Reshaping a minibinder against a copper amine oxidase N-terminal domain

A tryptophan marks the site, sitting on a strand among hydrophobic side chains, with loops nearby that offer acids and backbone hydrogen-bonding groups. It belongs to our target, a copper amine oxidase N-terminal domain-containing protein from Bacillota. All structures and binding outcomes here were computed, and none was measured.

Target sequence: MSASTLPTFIPINQSKDIVIFIDGELQIFKKAPVEINGRTLVPLRAIFEALGARVDWDEATQTVTAMKDGTTIKLTIGSKVAYKNGKKLNLDVPAQLFNGDTTMVPIRFVSEALGAKVAWDGYSNAVIISND

Starting binder, a 93-residue minibinder: QDEDDEDNLSEEEYEEVKEYFLKKLGEIADKYMKKGYSLNQTIQALYAFAFRVLLKWKKNKGSLEVNGKTFKMSKRSLSRLRYELYKRTNQLQ

Modelled complex:
């Protein structure tokens, strides 16, 4: 593979793939991030666990409970309403099932609900998440 | 003065800051190569690192911490630093 002809000052990120960094570490998900209505969605269990939360699933109510450091997040598939320690939070895009097999959730919602900061860098096409 | 762009960095101090962040960039590149990430994934990580330097500078109200020292950096000096990080990243091609 040769890259010797690329201009020095032009971004060389040829991929249109959205990438996710948590505290500087690249996150690889079994299902690639997607954009819906201006929100980046990622696999729900994977992002909660990557942020250090334990995830419980209730099949009967279609409800996820995630717990980290005294914070409890509850969300129900298809709902634009979630709860953080019992307090109502709104989602712009609900958690939803993709291709019949993977529940996806807005990454900013999950990250901020668990106390992380989120930034977007268009140059690297990256969502950058910081727990500090 | 406008030429100083409101920072106190000597050229020697700027070079210290630059050397520090170029070393960090190289460490990230080496880590990704050892883990078997593609060249494109590695480049994305290095560009993201250069962006995180900006975020850290903003968080610290115009300063960066290097070698246990705090350096007040003008917007111009920060841009100069980040340009060097992008330039080094592009040379990995």
């Amino acid at each position: 593979m040769s890259a010797s002809t690329l201009p020095t000052f032009i971004p060389i990120n040829q991929s249109k793939d959205i990438v996710i960094f948590i505290d500087g570490e690249l996150q690889i998900f079994k299902k690639a991030p997607v954009e819906i209505n201006g929100r980046t969605l990622v696999p729900l269990r994977a992002i909660f666990e990557a942020l250090g939360a334990r995830v419980d699933w209730d099949e009967a109510t279609q409800t996820v409970t995630a717990m980290k450091d005294g914070t409890t997040i509850k969300l129900t598939i298809g709902s634009k309403v979630a709860y953080k320690n019992g307090k109502k939070l709104n989602l712009d895009v609900p958690a939803q099932l993709f291709n019949g097999d993977t529940t996806m959730v807005p990454i900013r919602f999950v990250s901020e609900a668990l106390g992380a900061k989120v930034a977007w860098d268009g140059y690297s096409n990256a969502v950058i998440i910081s727990n500090d | 003065q406008d030429e100083d762009d409101e920072d106190n960095l000597s050229e020697e101090e700027y070079e210290e800051v630059k050397e520090y962040f170029l070393k960090k960039l190289g460490e990230i590149a080496d880590k990704y190569m050892k883990k078997g990430y593609s060249l494109n994934q590695t480049i994305q990580a290095l560009y993201a690192f250069a962006f995180r330097v900006l975020l850290k500078w903003k968080k610290n109200k115009g300063s960066l911490e290097v070698n246990g020292k705090t350096f007040k950096m003008s917007k111009r000096s920060l841009s100069r630093l980040r340009y060097e990080l992008y330039k080094r990243t592009n040379q990995l091609q």

The binder's second helix formed most of the starting interface. Its F51 lay against that tryptophan, the target's W120, and against D121 and I128, while its Y47 touched the target's P11, I12, Y123 and S124. The first helix met the target around E25 and L26, and the third reached F9 and Y123. All mutations were in the binder, each mutant built on the running best.

The first mutant was K35T+L39I. K35, in the first helix, formed a salt bridge with the target's E25, while L39 had no steady contact. Binding was expected to decrease relative to the starting design. No reliable bound arrangement emerged. Threonine cannot pair charges with a glutamate, which may explain the loss, though L39I could have contributed.

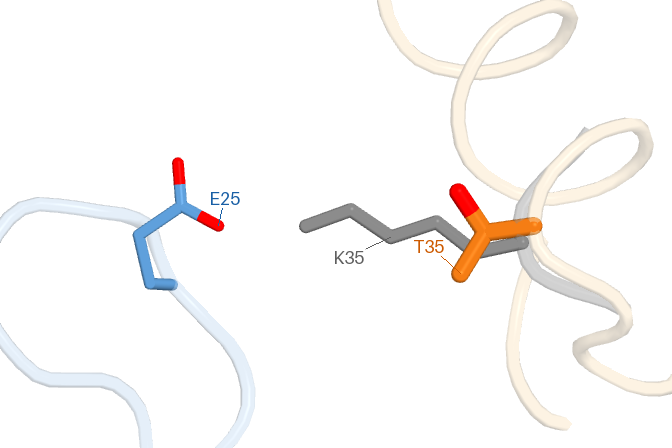
K35T laid onto the earlier pose near the target's E25, with the old side chain gray, the new one orange and target residues blue. Dashes in these pictures mark polar contacts in a single prediction; some don't hold up in repeat predictions, and the text doesn't count them.

A48L+Q93M changed a second-helix alanine resting on the target's F21 and the terminal glutamine, which touched its I12. The pair seemed to diminish predicted affinity. The complex could not be modelled with confidence, perhaps because leucine needs more room than the alanine had.

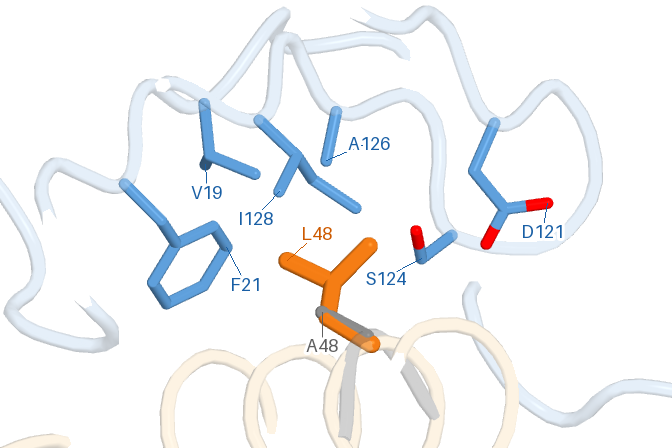
A48L laid onto the earlier pose among the target's V19, F21 and I128.

A45Q+Q93M combined the same terminal change with one at A45, the other alanine against the target's F21. Predicted engagement of the target waned, and the placement was uncertain. A longer, polar side chain may fit poorly against that ring, but Q93M was common to both mutants and could account for either result.

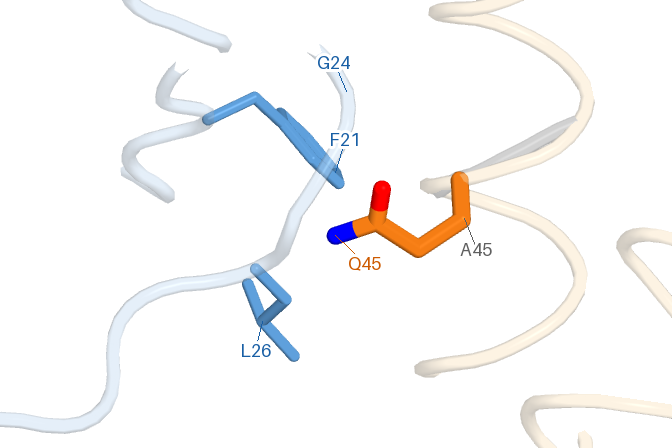
A45Q laid onto the earlier pose beside the target's F21, G24 and L26.

In A50L+N90E, A50 had no steady partner, and N90 in the third helix grazed the target's F9, I10 and I12. This mutant was predicted to associate less readily than the running best, with no dependable pose. A charge beside those hydrophobic residues might be costly, as might extra bulk within the binder.

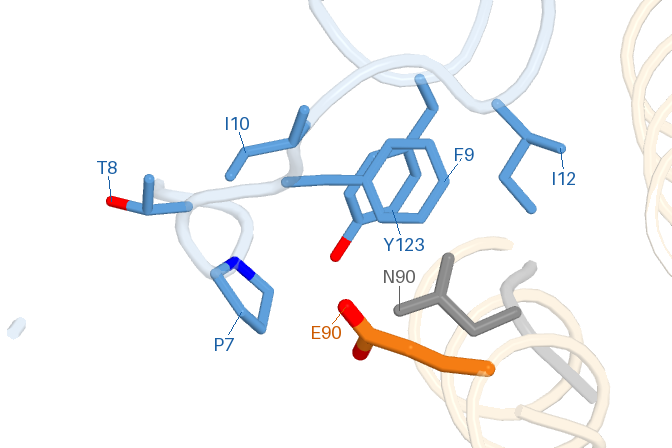
N90E near the target's F9, I10 and I12.

N40D+L54K put charges at both ends of the second helix, where N40 brushed the target's I12 and L54 made no lasting contact. With these changes, binding was expected to decrease. The model settled on no convincing complex, and the old contacts were too sparse to say why.

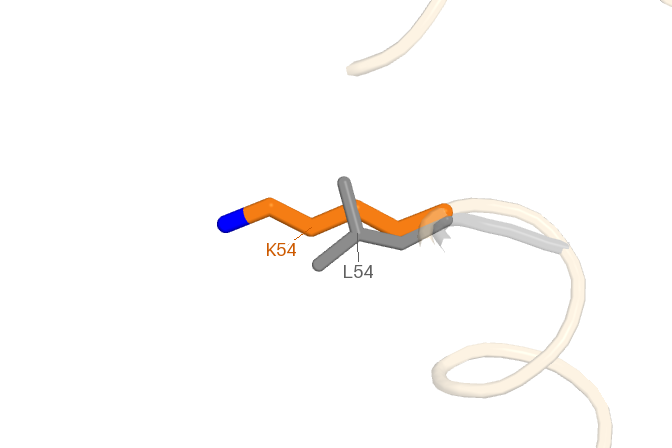
L54K laid onto the earlier pose, with no target residue close enough to draw.

N90V+Q93H altered two residues near the binder's C terminus, N90 skimming the target's F9, I10 and I12, and Q93 resting on I12. Modelled affinity appeared to fall, again without a trustworthy arrangement. Both valine and glutamate at position 90 had now appeared in weaker mutants, so charge alone seemed an incomplete explanation.

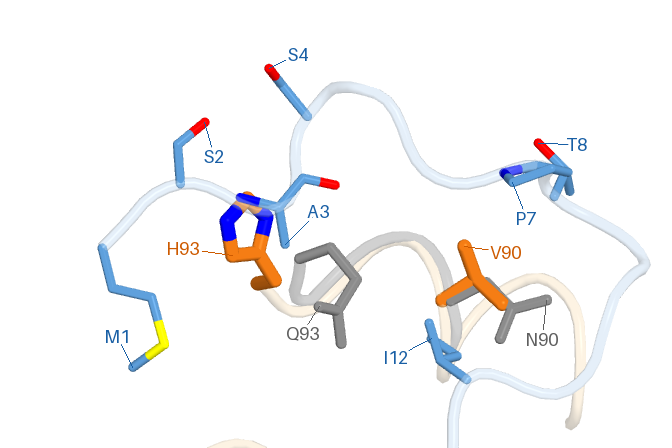
N90V+Q93H laid onto the earlier pose near the target's P7, T8 and I12.

A48G+F51L trimmed the alanine on the target's F21 and the phenylalanine on its W120, D121 and I128. Computed engagement weakened, and no pose was well supported. Both changes remove hydrophobic surface, and glycine also tends to destabilize helices. Position 48 may suit alanine's size, although neither enlarging nor shrinking it was tested alone.

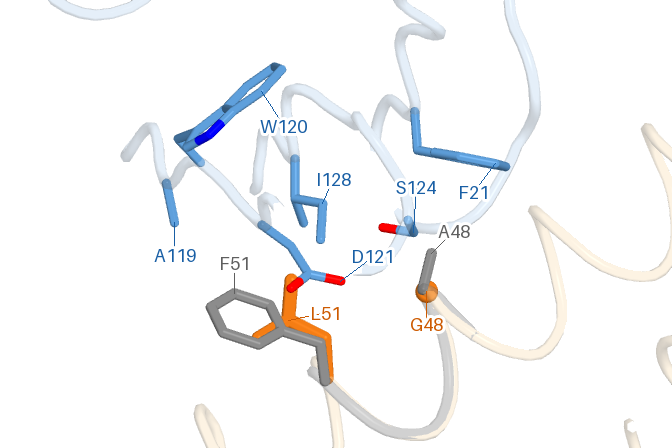
A48G+F51L laid onto the earlier pose by the target's F21, W120 and I128.

Next came Q44R+K58E. In the second helix, Q44 touched the target's N13 and V19 and hydrogen-bonded to its S124 backbone, while K58 had no steady partner. The mutant was predicted to associate more readily and became the running best. R44 kept the V19 and S124 contacts, added hydrogen bonds to the backbone of the target's D17 and N125, and formed a salt bridge with D17. Arginine's reach and multiple donors plausibly explained the gain, though E58, still without a contact, came with it.

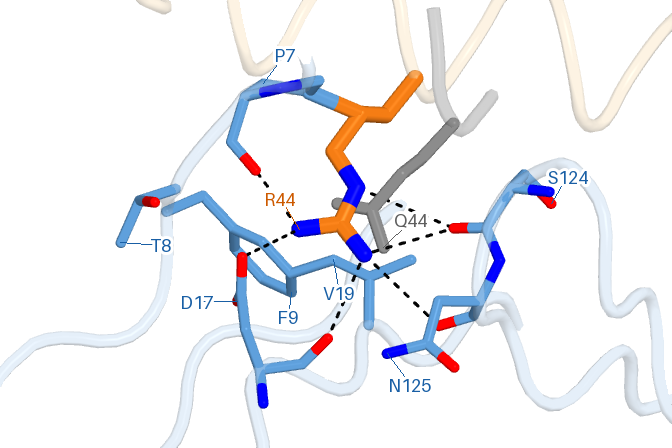
Q44R with the target's D17, V19, S124 and N125.

N40I+N90I replaced two asparagines that had no steady target contact in this new running best. Binding was expected to decrease sharply. The mutant had no credible docking, which the contacts did not explain, although β-branched isoleucine is not an ideal helix residue.

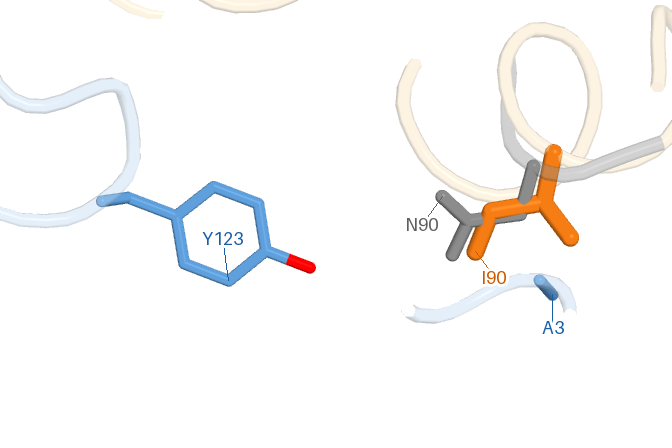
N90I laid onto the earlier pose near the target's A3 and Y123.

Q41D+R44Y changed Q41, which lay on the target's L26, and the arginine bonded to its D17, S124 and N125. The pair seemed to diminish predicted affinity greatly, leaving the pose unresolved. Tyrosine cannot reproduce the salt bridge or the fan of hydrogen bonds, and aspartate is a poor partner for leucine, so either could have been responsible.

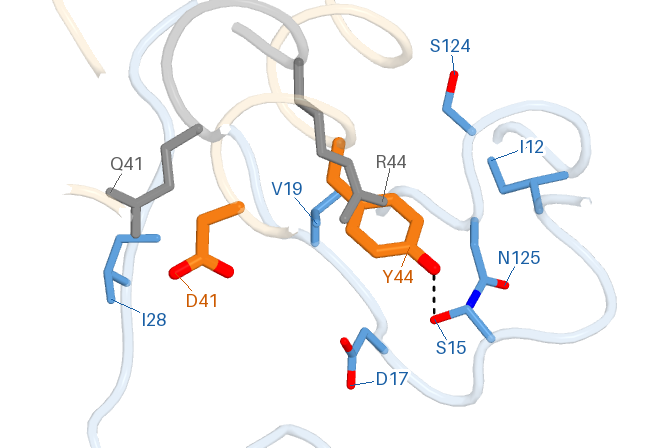
Q41D+R44Y among the target's D17, V19, I28 and S124.

In N40Y+Q93N, neither original residue held a steady contact in the running best. Predicted engagement waned. The new side chains found no partners either. Elsewhere, the binder's F51 gained the target's A119, but R44 lost its salt bridge to the target's D17, suggesting an indirect and unfavorable trade.

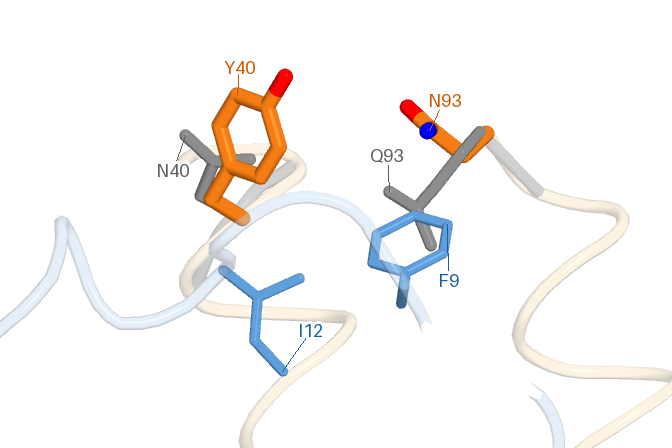
N40Y+Q93N near the target's F9 and I12, with the old binder laid onto the new pose.

Q41D+R52F altered the glutamine on the target's L26 and a second-helix arginine lying against its I128. This mutant was predicted to associate far less readily, and could not be placed confidently. A second large loss with Q41D cast suspicion on the aspartate, but a rigid ring might also fit poorly where arginine's flexible chain had lain.

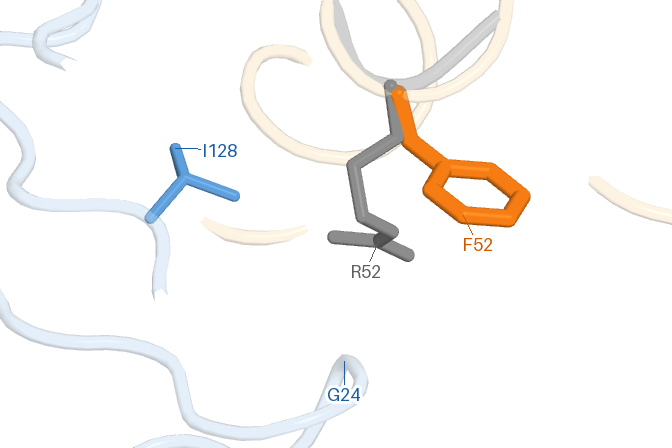
R52F laid onto the earlier pose beside the target's G24 and I128.

K23E+L85M changed residues in the first and third helices, neither in steady contact with the target. Binding was expected to increase, and both mutations were carried forward. The new residues also stayed off the interface, while the binder's F51 picked up the target's A119. That contact had appeared in a weaker mutant too, so the gain had no clear explanation.

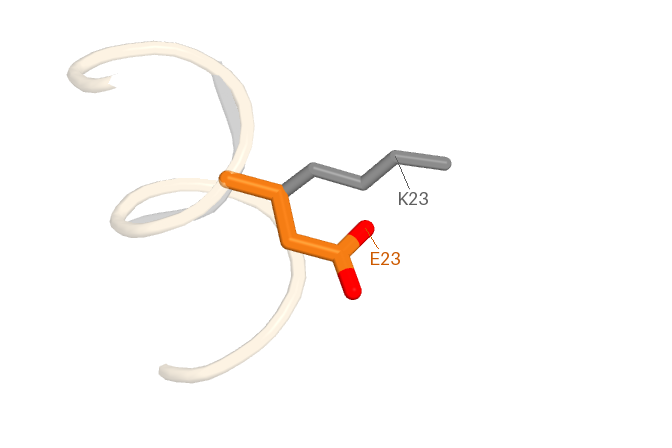
K23E, with the old binder laid onto the new pose and no target residue close enough to draw.

Y47F+R52L came next. At this stage Y47 touched the target's S124, and R52 its D23 and I128. Modelled affinity appeared to drop steeply, with no reliable complex. Losing the tyrosine hydroxyl or a positive charge near an aspartate could each matter. Both hydrophobic replacements of R52 had now accompanied large losses, though neither was isolated.

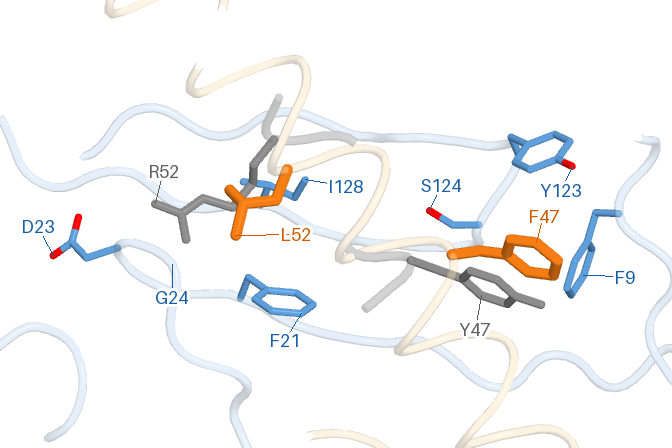
Y47F+R52L near the target's D23, S124 and I128.

In Q41L+S79E, Q41 still lay on the target's L26, and S79 in the third helix only grazed its L6. Predicted engagement intensified greatly, making this the running best. L41 kept the L26 contact and E79 remained marginal. The binder's N40 gained a hydrogen bond to the target's N13, and its I43 and Y47 regained the target's I12 and P11, while its Y32 lost a hydrogen bond to the L26 backbone. Leucine against leucine may have seated the helix better, consistent with the aspartate results, but S79E could share the credit.

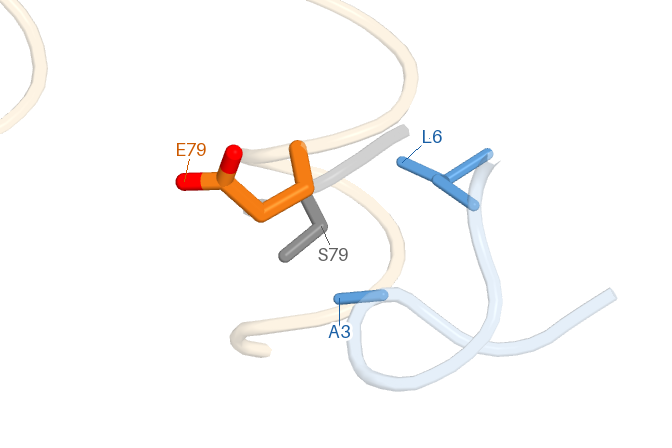
S79E near the target's A3 and L6.

R44E+Q93R changed the arginine bonded to the target's D17, S124 and N125, along with the terminal glutamine, now back on its I12. The mutant was predicted to associate far less readily and gave no secure pose. Glutamate would probably repel D17 and cannot donate to backbone carbonyls, though Q93R may have added to the loss.

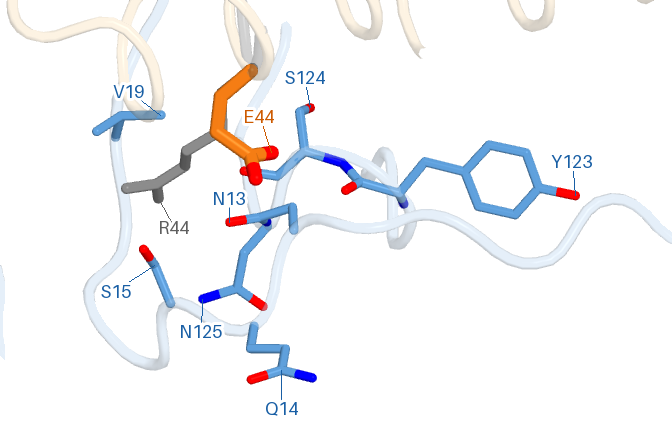
R44E laid onto the earlier pose among the target's N13, V19, S124 and N125.

E23K+Y86R restored the lysine at a position away from the interface and replaced a third-helix tyrosine lying on the target's F9 and Y123. Binding was expected to decrease. K23 made no contact, and R86 kept only Y123. The binder's N40 also lost hydrogen bonds to the target's N13 and S15, and its Y47 lost the target's P11. An aromatic ring may hold that flank better, but the reversion undid half of an earlier favorable pair as well.

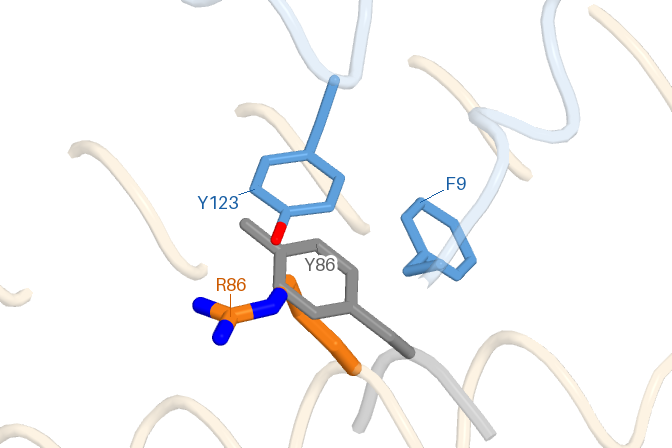
Y86R beside the target's F9 and Y123.

The best design overall was therefore the Q41L+S79E mutant, carrying Q44R+K58E+K23E+L85M+Q41L+S79E relative to the start. It was predicted to bind far better than the starting design, with a confidently modelled interface.

Final binder: QDEDDEDNLSEEEYEEVKEYFLEKLGEIADKYMKKGYSLNLTIRALYAFAFRVLLKWEKNKGSLEVNGKTFKMSKRSLERLRYEMYKRTNQLQ

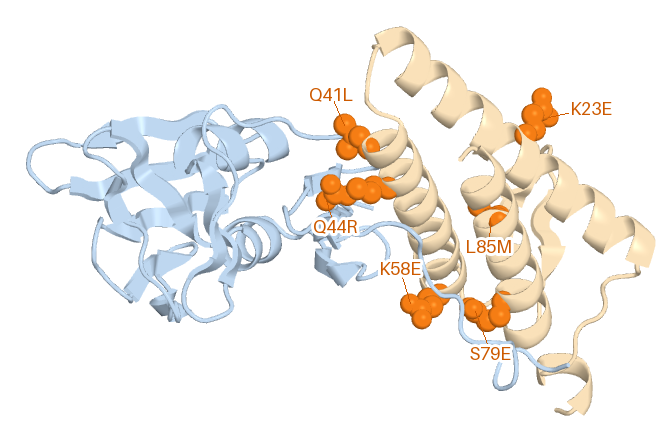
The whole final complex, target pale blue and binder pale orange, with side chains that differ from the start as orange spheres.

Against this target, the predictions favored a helix that mixed close hydrophobic packing with a polar anchor. They favored arginine at binder position 44 for the target's D17 and the S124 and N125 backbone, leucine at 41 against L26, small alanines at 45 and 48 over F21, and phenylalanine at 51 on A119, W120 and I128. Around these, the best model kept binder Y47 along the target's P11 to N13, R52 on its I128, N40 hydrogen-bonded to its N13 and S15, Y86 between its F9 and Y123, and K31 paired with its E25. The predictions disfavored aspartate at 41, glutamate or tyrosine at 44, resizing the alanines, hydrophobic replacements at 52, and every substitution tried at 40, 90 and 93. Since all mutations came in pairs, each single-position preference remains an inference.